Researcher: The target is a Bacteroidales protein of RNA polymerase sigma-70 factor expansion family 1. Its helices mix greasy side chains with charged ones, so a binder must cover hydrophobic surface without stranding charges away from water.

The target sequence is MIEEWQYELKLGNEKALQRVFSEYYTTLCSIVFQYVKDNQISESIAEDVIFNLWEKREKILPLESFRSYLLRMARNKSIDYLRSQHSTLEINDIIPHRLISDEDIFETYISIELQQLIDQKLKELSTQCQRVFYLSRYENLSYHEISLQLGISENTVKYHIKTALAYLRKELSPYILSLLVTVLSAE

The starting 69-residue minibinder is DDDDDDDDDEEWDKMAKILKKIVKPILFSLFMRLFSGDVSDKEIKKIRLAILAIKLMMKMLILLKPPPQ

Modelled complex:
Amino acid sequence: MIEEWQYELKLGNEKALQRVFSEYYTTLCSIVFQYVKDNQISESIAEDVIFNLWEKREKILPLESFRSYLLRMARNKSIDYLRSQHSTLEINDIIPHRLISDEDIFETYISIELQQLIDQKLKELSTQCQRVFYLSRYENLSYHEISLQLGISENTVKYHIKTALAYLRKELSPYILSLLVTVLSAE
Amino acid sequence: DDDDDDDDDEEWDKMAKILKKIVKPILFSLFMRLFSGDVSDKEIKKIRLAILAIKLMMKMLILLKPPPQ
Repeated sequence: MIEEWQYELKLGNEKALQRVFSEYYTTLCSIVFQYVKDNQISESIAEDVIFNLWEKREKILPLESFRSYLLRMARNKSIDYLRSQHSTLEINDIIPHRLISDEDIFETYISIELQQLIDQKLKELSTQCQRVFYLSRYENLSYHEISLQLGISENTVKYHIKTALAYLRKELSPYILSLLVTVLSAE
Repeated sequence: DDDDDDDDDEEWDKMAKILKKIVKPILFSLFMRLFSGDVSDKEIKKIRLAILAIKLMMKMLILLKPPPQ
């Protein structure tokens, strides 16, 4: 089953590229996030997947299993990223390819539900605190960069970050403990 | 006091390192059990749940790490 838009993409049609973005971007971000656990890095890798497809379009298109190809590429780039980071992310180095299936996509949705819980807790903080935390953790801006973007002092940025971390560590620690118990009971 | 704030971040990092050291060997053991093929369907479900729990724990630990300067 080879869809006509793949031929348009192969020929360099930008509307076909836009279709790939609209149809797959969110799913690719979710798959990557399962490995790298960082929204901004997930968005960057998902974009790299789509742009690598675009760059190599004449060579590799058309594909009989287009969706599977993109998901495999997202997985592989995520693993490559983790290997460049070395030690603390060895977990993703041992995930077998056969565990990446439709069931793996379901597990990706559960990871999204965790992010929604984190967002719910974050919403209990002031709006400015939320903005500062988002820029720091999801966009990886420094205190100085955040201060320039929001027009507030670096000390105010530091205060908001400390406030958010203190609150979230308190609110999420019971969940971390519950997860540890779950892990230990599988022995 | 500013010193108290730095201590909280240091304690978080220490706790995160300890948790990572606990769960990494368990994760490897769980994957090796899956690959052995000598596990029941009930045991497979427990192993997948444990792997998911480790992934979620690592996500939280990374999100809540001390800020850079």

Modeller: Every structure here, and every verdict on binding, is computed rather than measured.

Researcher: I'm deciding whether to order the binder with D8E and K55Y. Does it bind better or worse than the start?

Modeller: Neither; predicted binding is about the same, so the start remains the incumbent. In the binder's first helix, Glu8 only grazes target Arg169, as aspartate does. In the second, position 55 trades a marginal contact with target Glu107 for one with Glu43. Binder Phe35 gains contact with target Trp54, without evident benefit.

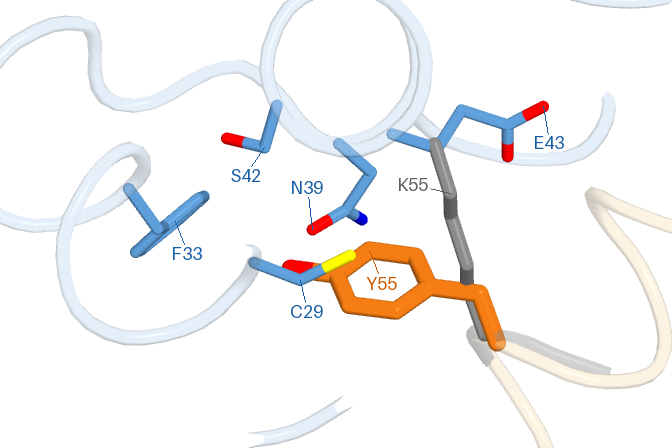
K55Y near target Ser42 and Glu43, with the old side chain gray, the new one orange and target residues blue. Throughout, dashed lines are the polar contacts of just the one model drawn; the text goes by what most predictions agree on, which may be fewer bonds.

Researcher: Does F28R with L64W represent an improvement?

Modeller: No, a large predicted regression, with no reliable placement of the binder. In the incumbent, Phe28 has no steady partner, while second-helix Leu64 nestles among target Leu165, Leu168, Arg169 and Leu172. Tryptophan may be too bulky there, though this round doesn't separate the substitutions.

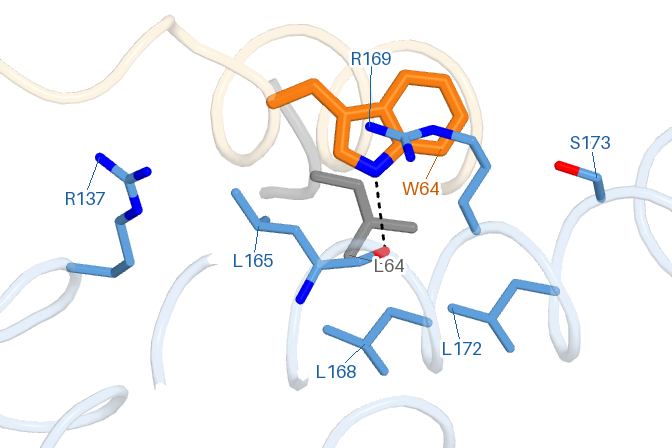
L64W beside target Leu165, Leu168, Arg169 and Leu172.

Researcher: Would you expect I26Y with L52Q to help engagement?

Modeller: No, I expect them to hinder it. First-helix Tyr26 keeps isoleucine's contacts with target Val183 and Glu187 and adds Leu184. Second-helix Gln52, however, loses leucine's contact with target Ile110, plausibly because a polar amide suits that greasy neighbour poorly.

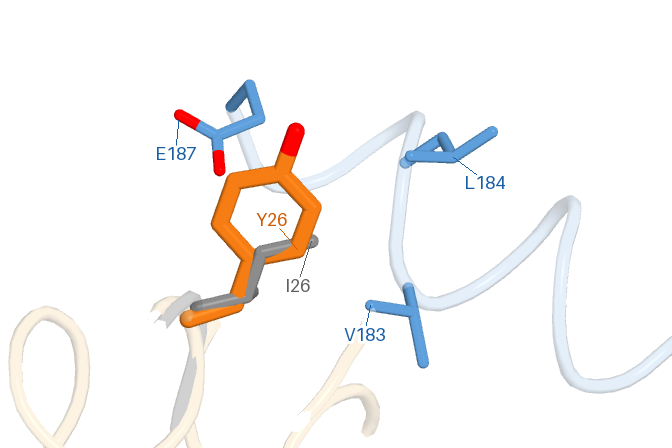
I26Y with target Val183, Leu184 and Glu187.

Researcher: Is binding better or worse with L19A and P66T?

Modeller: Worse; predicted binding drops. First-helix Leu19 rests against target Leu180, which alanine fails to reach. In the binder's tail, Thr66 hydrogen-bonds to target Arg169, which proline only brushes. That bond apparently cannot repay the lost hydrophobic contact.

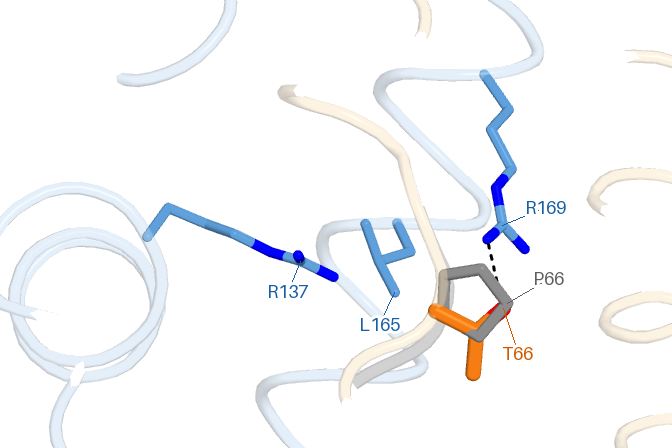
P66T near target Arg137, Leu165 and Arg169.

Researcher: Is D9N with A53S an improvement?

Modeller: Yes, a predicted improvement, and this becomes the incumbent. First-helix Asn9 replaces a salt bridge to target Arg169 with a hydrogen bond. Second-helix Ser53 stays against target Leu179 and Thr182, like alanine. The binder also shifts its pose; the local contacts alone don't explain the gain.

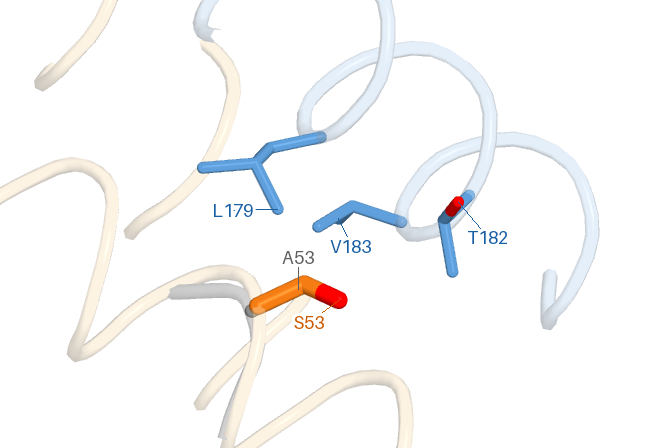
A53S beside target Leu179, Thr182 and Val183.

Researcher: Should W12E with F28T help the binder engage?

Modeller: No, they should hinder it severely; no dependable complex is predicted. In the incumbent's first helix, Trp12 lies against target Arg169 and Ile176, and Phe28 now meets target Phe21 and Tyr25. Smaller, polar side chains probably cannot replace those broad aromatic surfaces.

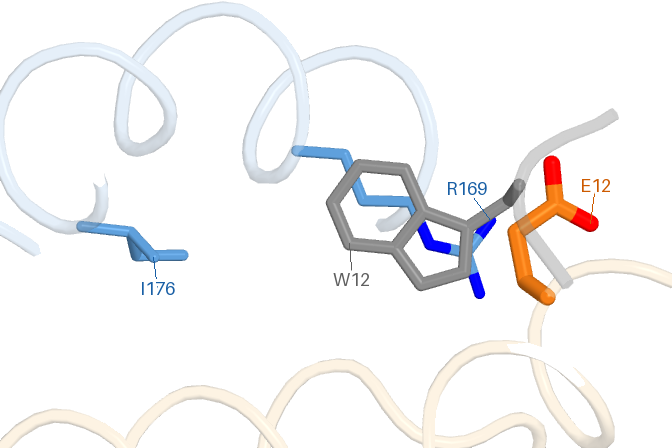
W12E with target Arg169 and Ile176.

Researcher: If I order F28R with L52F, do I get better or worse binding?

Modeller: Neither, by the predictions. Binder Arg28 leaves target Phe21 and Tyr25 and merely skims Ser44 and Glu47. Binder Phe52 keeps leucine's contact with target Ile110 but loses Phe106 and Glu107. Tolerance of F28R here points to L64W as the earlier culprit, although the pose has since moved.

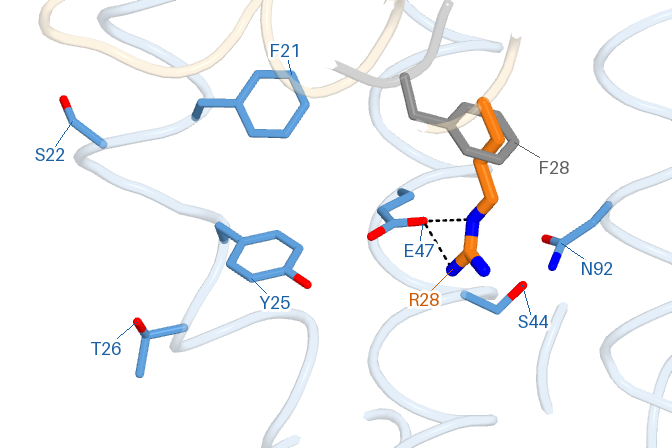
F28R near target Phe21, Tyr25, Ser44 and Glu47.

Researcher: Does L61R with L63V improve binding?

Modeller: No, it is a large computed regression, leaving the binder's position uncertain. Both sit in the second helix, where Leu61 hardly reaches target Ile176 but Leu63 fits among target Ile118, Phe133, Arg137 and Tyr138. Shorter valine may underfill that pocket, though the added charge could also contribute.

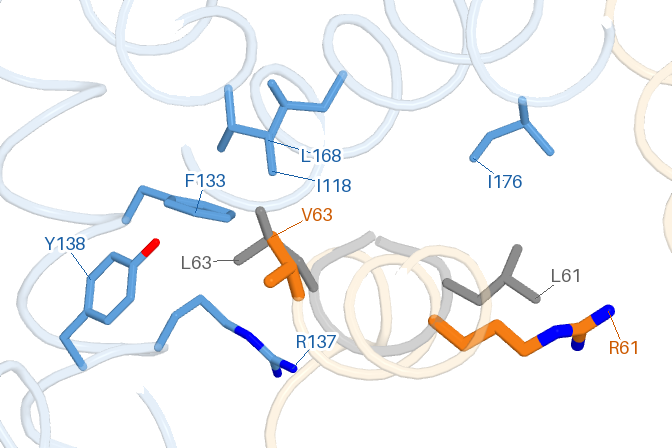
L63V and L61R with target Ile118, Phe133, Tyr138 and Ile176.

Researcher: Would R33T with L63P help?

Modeller: No, I expect severe hindrance, and no trustworthy pose emerges. First-helix Arg33 normally hydrogen-bonds to the backbone of target Ala186, probably beyond threonine's reach. Proline could distort the second helix, disturbing both Leu63's fit and its backbone hydrogen bond to target Arg137.

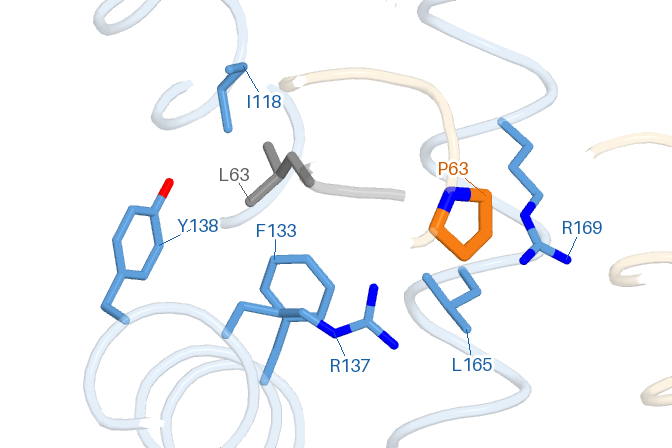
L63P beside target Ile118, Phe133, Arg137 and Tyr138.

Researcher: Does D5Y with L52I bind better or worse than the incumbent?

Modeller: About the same, as modelled. In the binder's opening loop, Tyr5 still touches target Lys162 but gives up aspartate's salt bridge. Ile52 preserves leucine's contacts with target Phe106, Glu107 and Ile110. Binder Phe28 and Met32 gain contacts around target Leu17, for no net advantage.

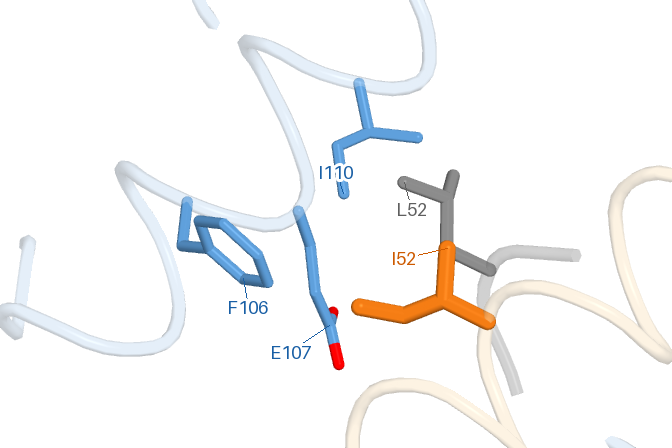
L52I with target Phe106, Glu107 and Ile110.

Researcher: Does I26V with K65L represent an improvement?

Modeller: No, a large predicted regression. Binder Val26 retains target Val183 and Glu187. In the tail, Leu65 keeps the backbone hydrogen bond to target Arg137 and adds contact with Gln40. These contacts don't explain the loss.

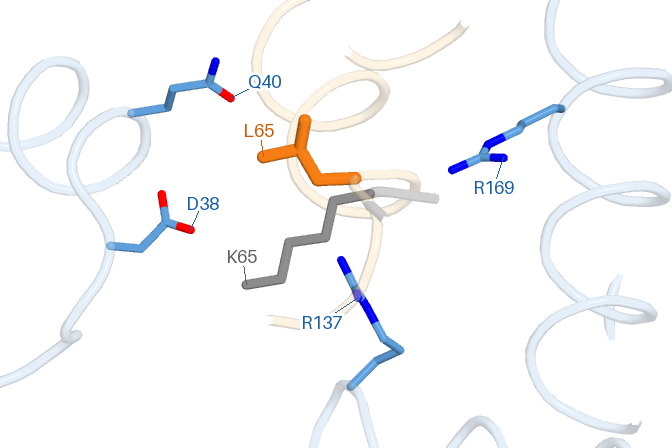
K65L near target Asp38, Gln40 and Arg137.

Researcher: Would you expect L19I with F31Y to aid engagement?

Modeller: No, predicted engagement seems unaffected. Binder Ile19 loses target Leu180 and only brushes Ile176, while first-helix Tyr31 loses phenylalanine's contact with target Glu47. Some second-helix contacts also lapse, but binder Met57 gains target Ile176, perhaps compensating.

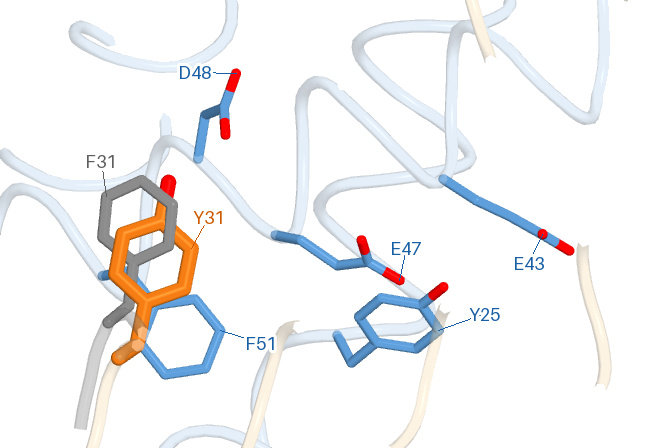
F31Y near target Glu47, Asp48 and Phe51.

Researcher: I'm considering ordering L27K with M57I. Better or worse?

Modeller: Better; predicted binding improves, making this the incumbent. First-helix Leu27 has no steady partner, whereas lysine forms a salt bridge with target Glu47. Second-helix Ile57 keeps methionine's contacts with target Leu179 and Leu180. Binder Arg48 gains a salt bridge to target Glu103, while binder Leu56 loses target Ile110. Charge pairing plausibly helps, but neither substitution is tested alone.

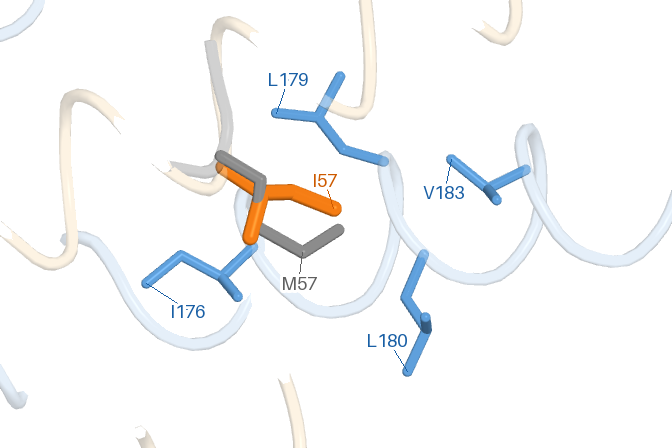
M57I beside target Ile176, Leu179, Leu180 and Val183.

Researcher: Is V23F with L63F an improvement?

Modeller: No, a computed regression. First-helix Phe23 leans on target Leu180, which valine scarcely reaches, and Phe63 retains leucine's partners. Although binder Leu56 regains target Ile110, binder Leu19 and Ile26 lose target Leu180 and Val183 respectively. The larger rings may displace neighbouring side chains.

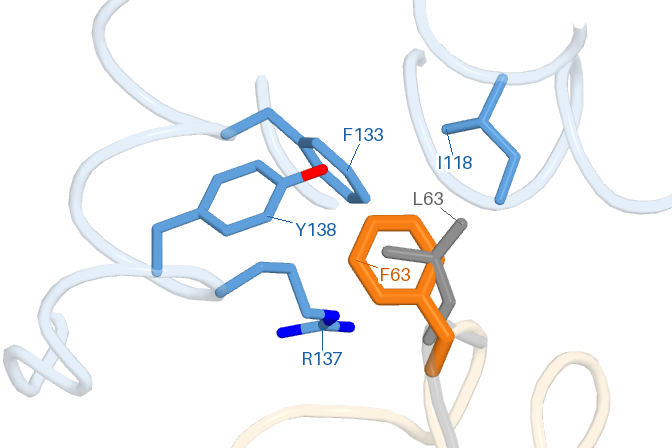
L63F with target Ile118, Phe133, Arg137 and Tyr138.

Researcher: Should R48Q with L56P help the binder engage?

Modeller: No, the predictions suggest severe hindrance, with no credible bound arrangement. Binder Arg48 pairs with target Glu103, Asp104 and Glu107, and Leu56 sits against target Leu114 and Leu179. Glutamine removes the charge, and proline probably disrupts the second helix; either could be responsible.

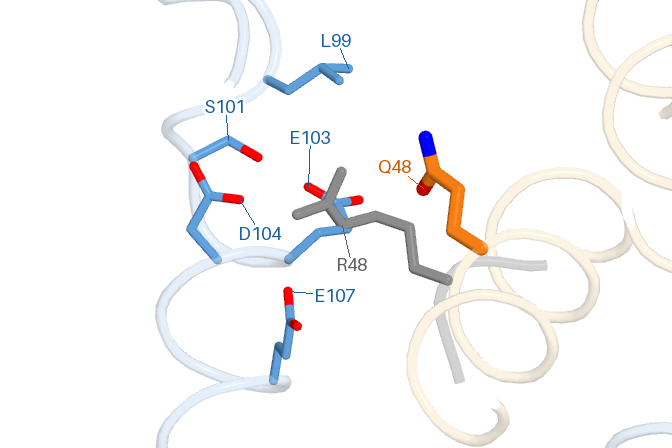
R48Q near target Glu103, Asp104 and Glu107.

Researcher: Does A50G with K65L bind better or worse?

Modeller: Worse; modelled binding drops. Second-helix Gly50 loses a faint contact with target Thr182, and Leu65 keeps its backbone bond to target Arg137, so contacts explain little. Glycine may loosen the helix, and K65L has now accompanied two setbacks, though never alone.

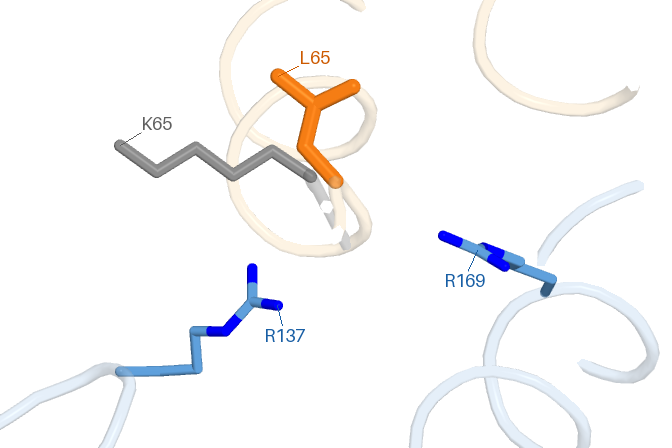
K65L with target Arg137 and Arg169.

Researcher: Does R33E with L52Y improve on the incumbent?

Modeller: No, a large regression is predicted. Binder Glu33 loses arginine's hydrogen bond to target Ala186. Tyr52 keeps target Glu107 and hydrogen-bonds to Gln40, but leaves Ile110. Those losses seem to outweigh the gains, including binder Met32 meeting target Glu14.

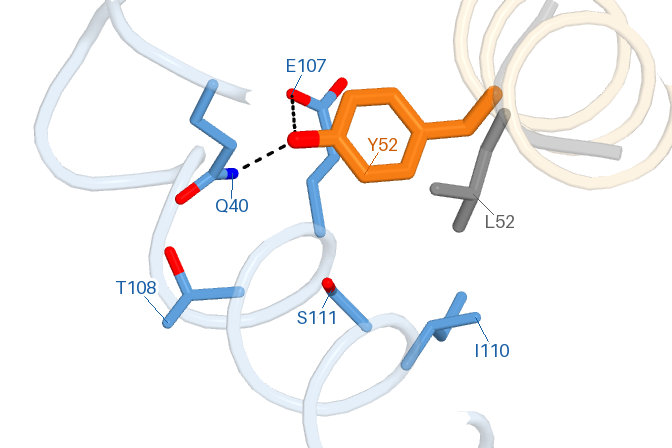
L52Y beside target Gln40, Glu107 and Ile110.

Researcher: Which design is best overall?

Modeller: The one carrying D9N, L27K, A53S and M57I, predicted to bind far better than the start, with a confidently modelled interface.

Its sequence is DDDDDDDDNEEWDKMAKILKKIVKPIKFSLFMRLFSGDVSDKEIKKIRLAILSIKLIMKMLILLKPPPQ

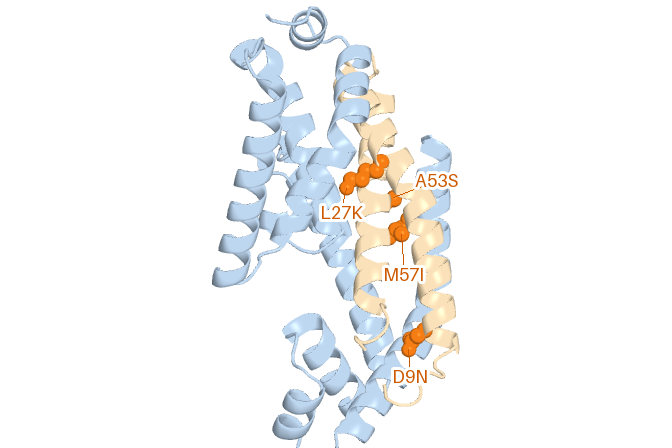
The final complex, with the target pale blue, the binder pale orange and side chains differing from the start as orange spheres.

Researcher: What does this target want from a binder?

Modeller: The predictions favor a hydrophobic core with polar partners around it, though paired substitutions make individual assignments tentative. On the binder's second helix, Leu56, Ile57, Met60, Leu63 and Leu64 cover greasy target surface. Leucine looks best suited to 63 and 64, and small serine fits at 53. Position 52 accepts leucine, isoleucine or phenylalanine, all of which keep contact with target Ile110. On the first helix, the predictions favor aromatic Trp12 and sizeable aliphatic residues at 19 and 26.

Around that core, they favor binder Lys27 and Arg48 facing target acids, Arg33 reaching the backbone of target Ala186, and Asn9 bonding to target Arg169. Binder Lys65 seems worth keeping. They argue against proline or glycine in the second helix, larger rings at 63 and 64, and trading established hydrophobic contact for an extra hydrogen bond.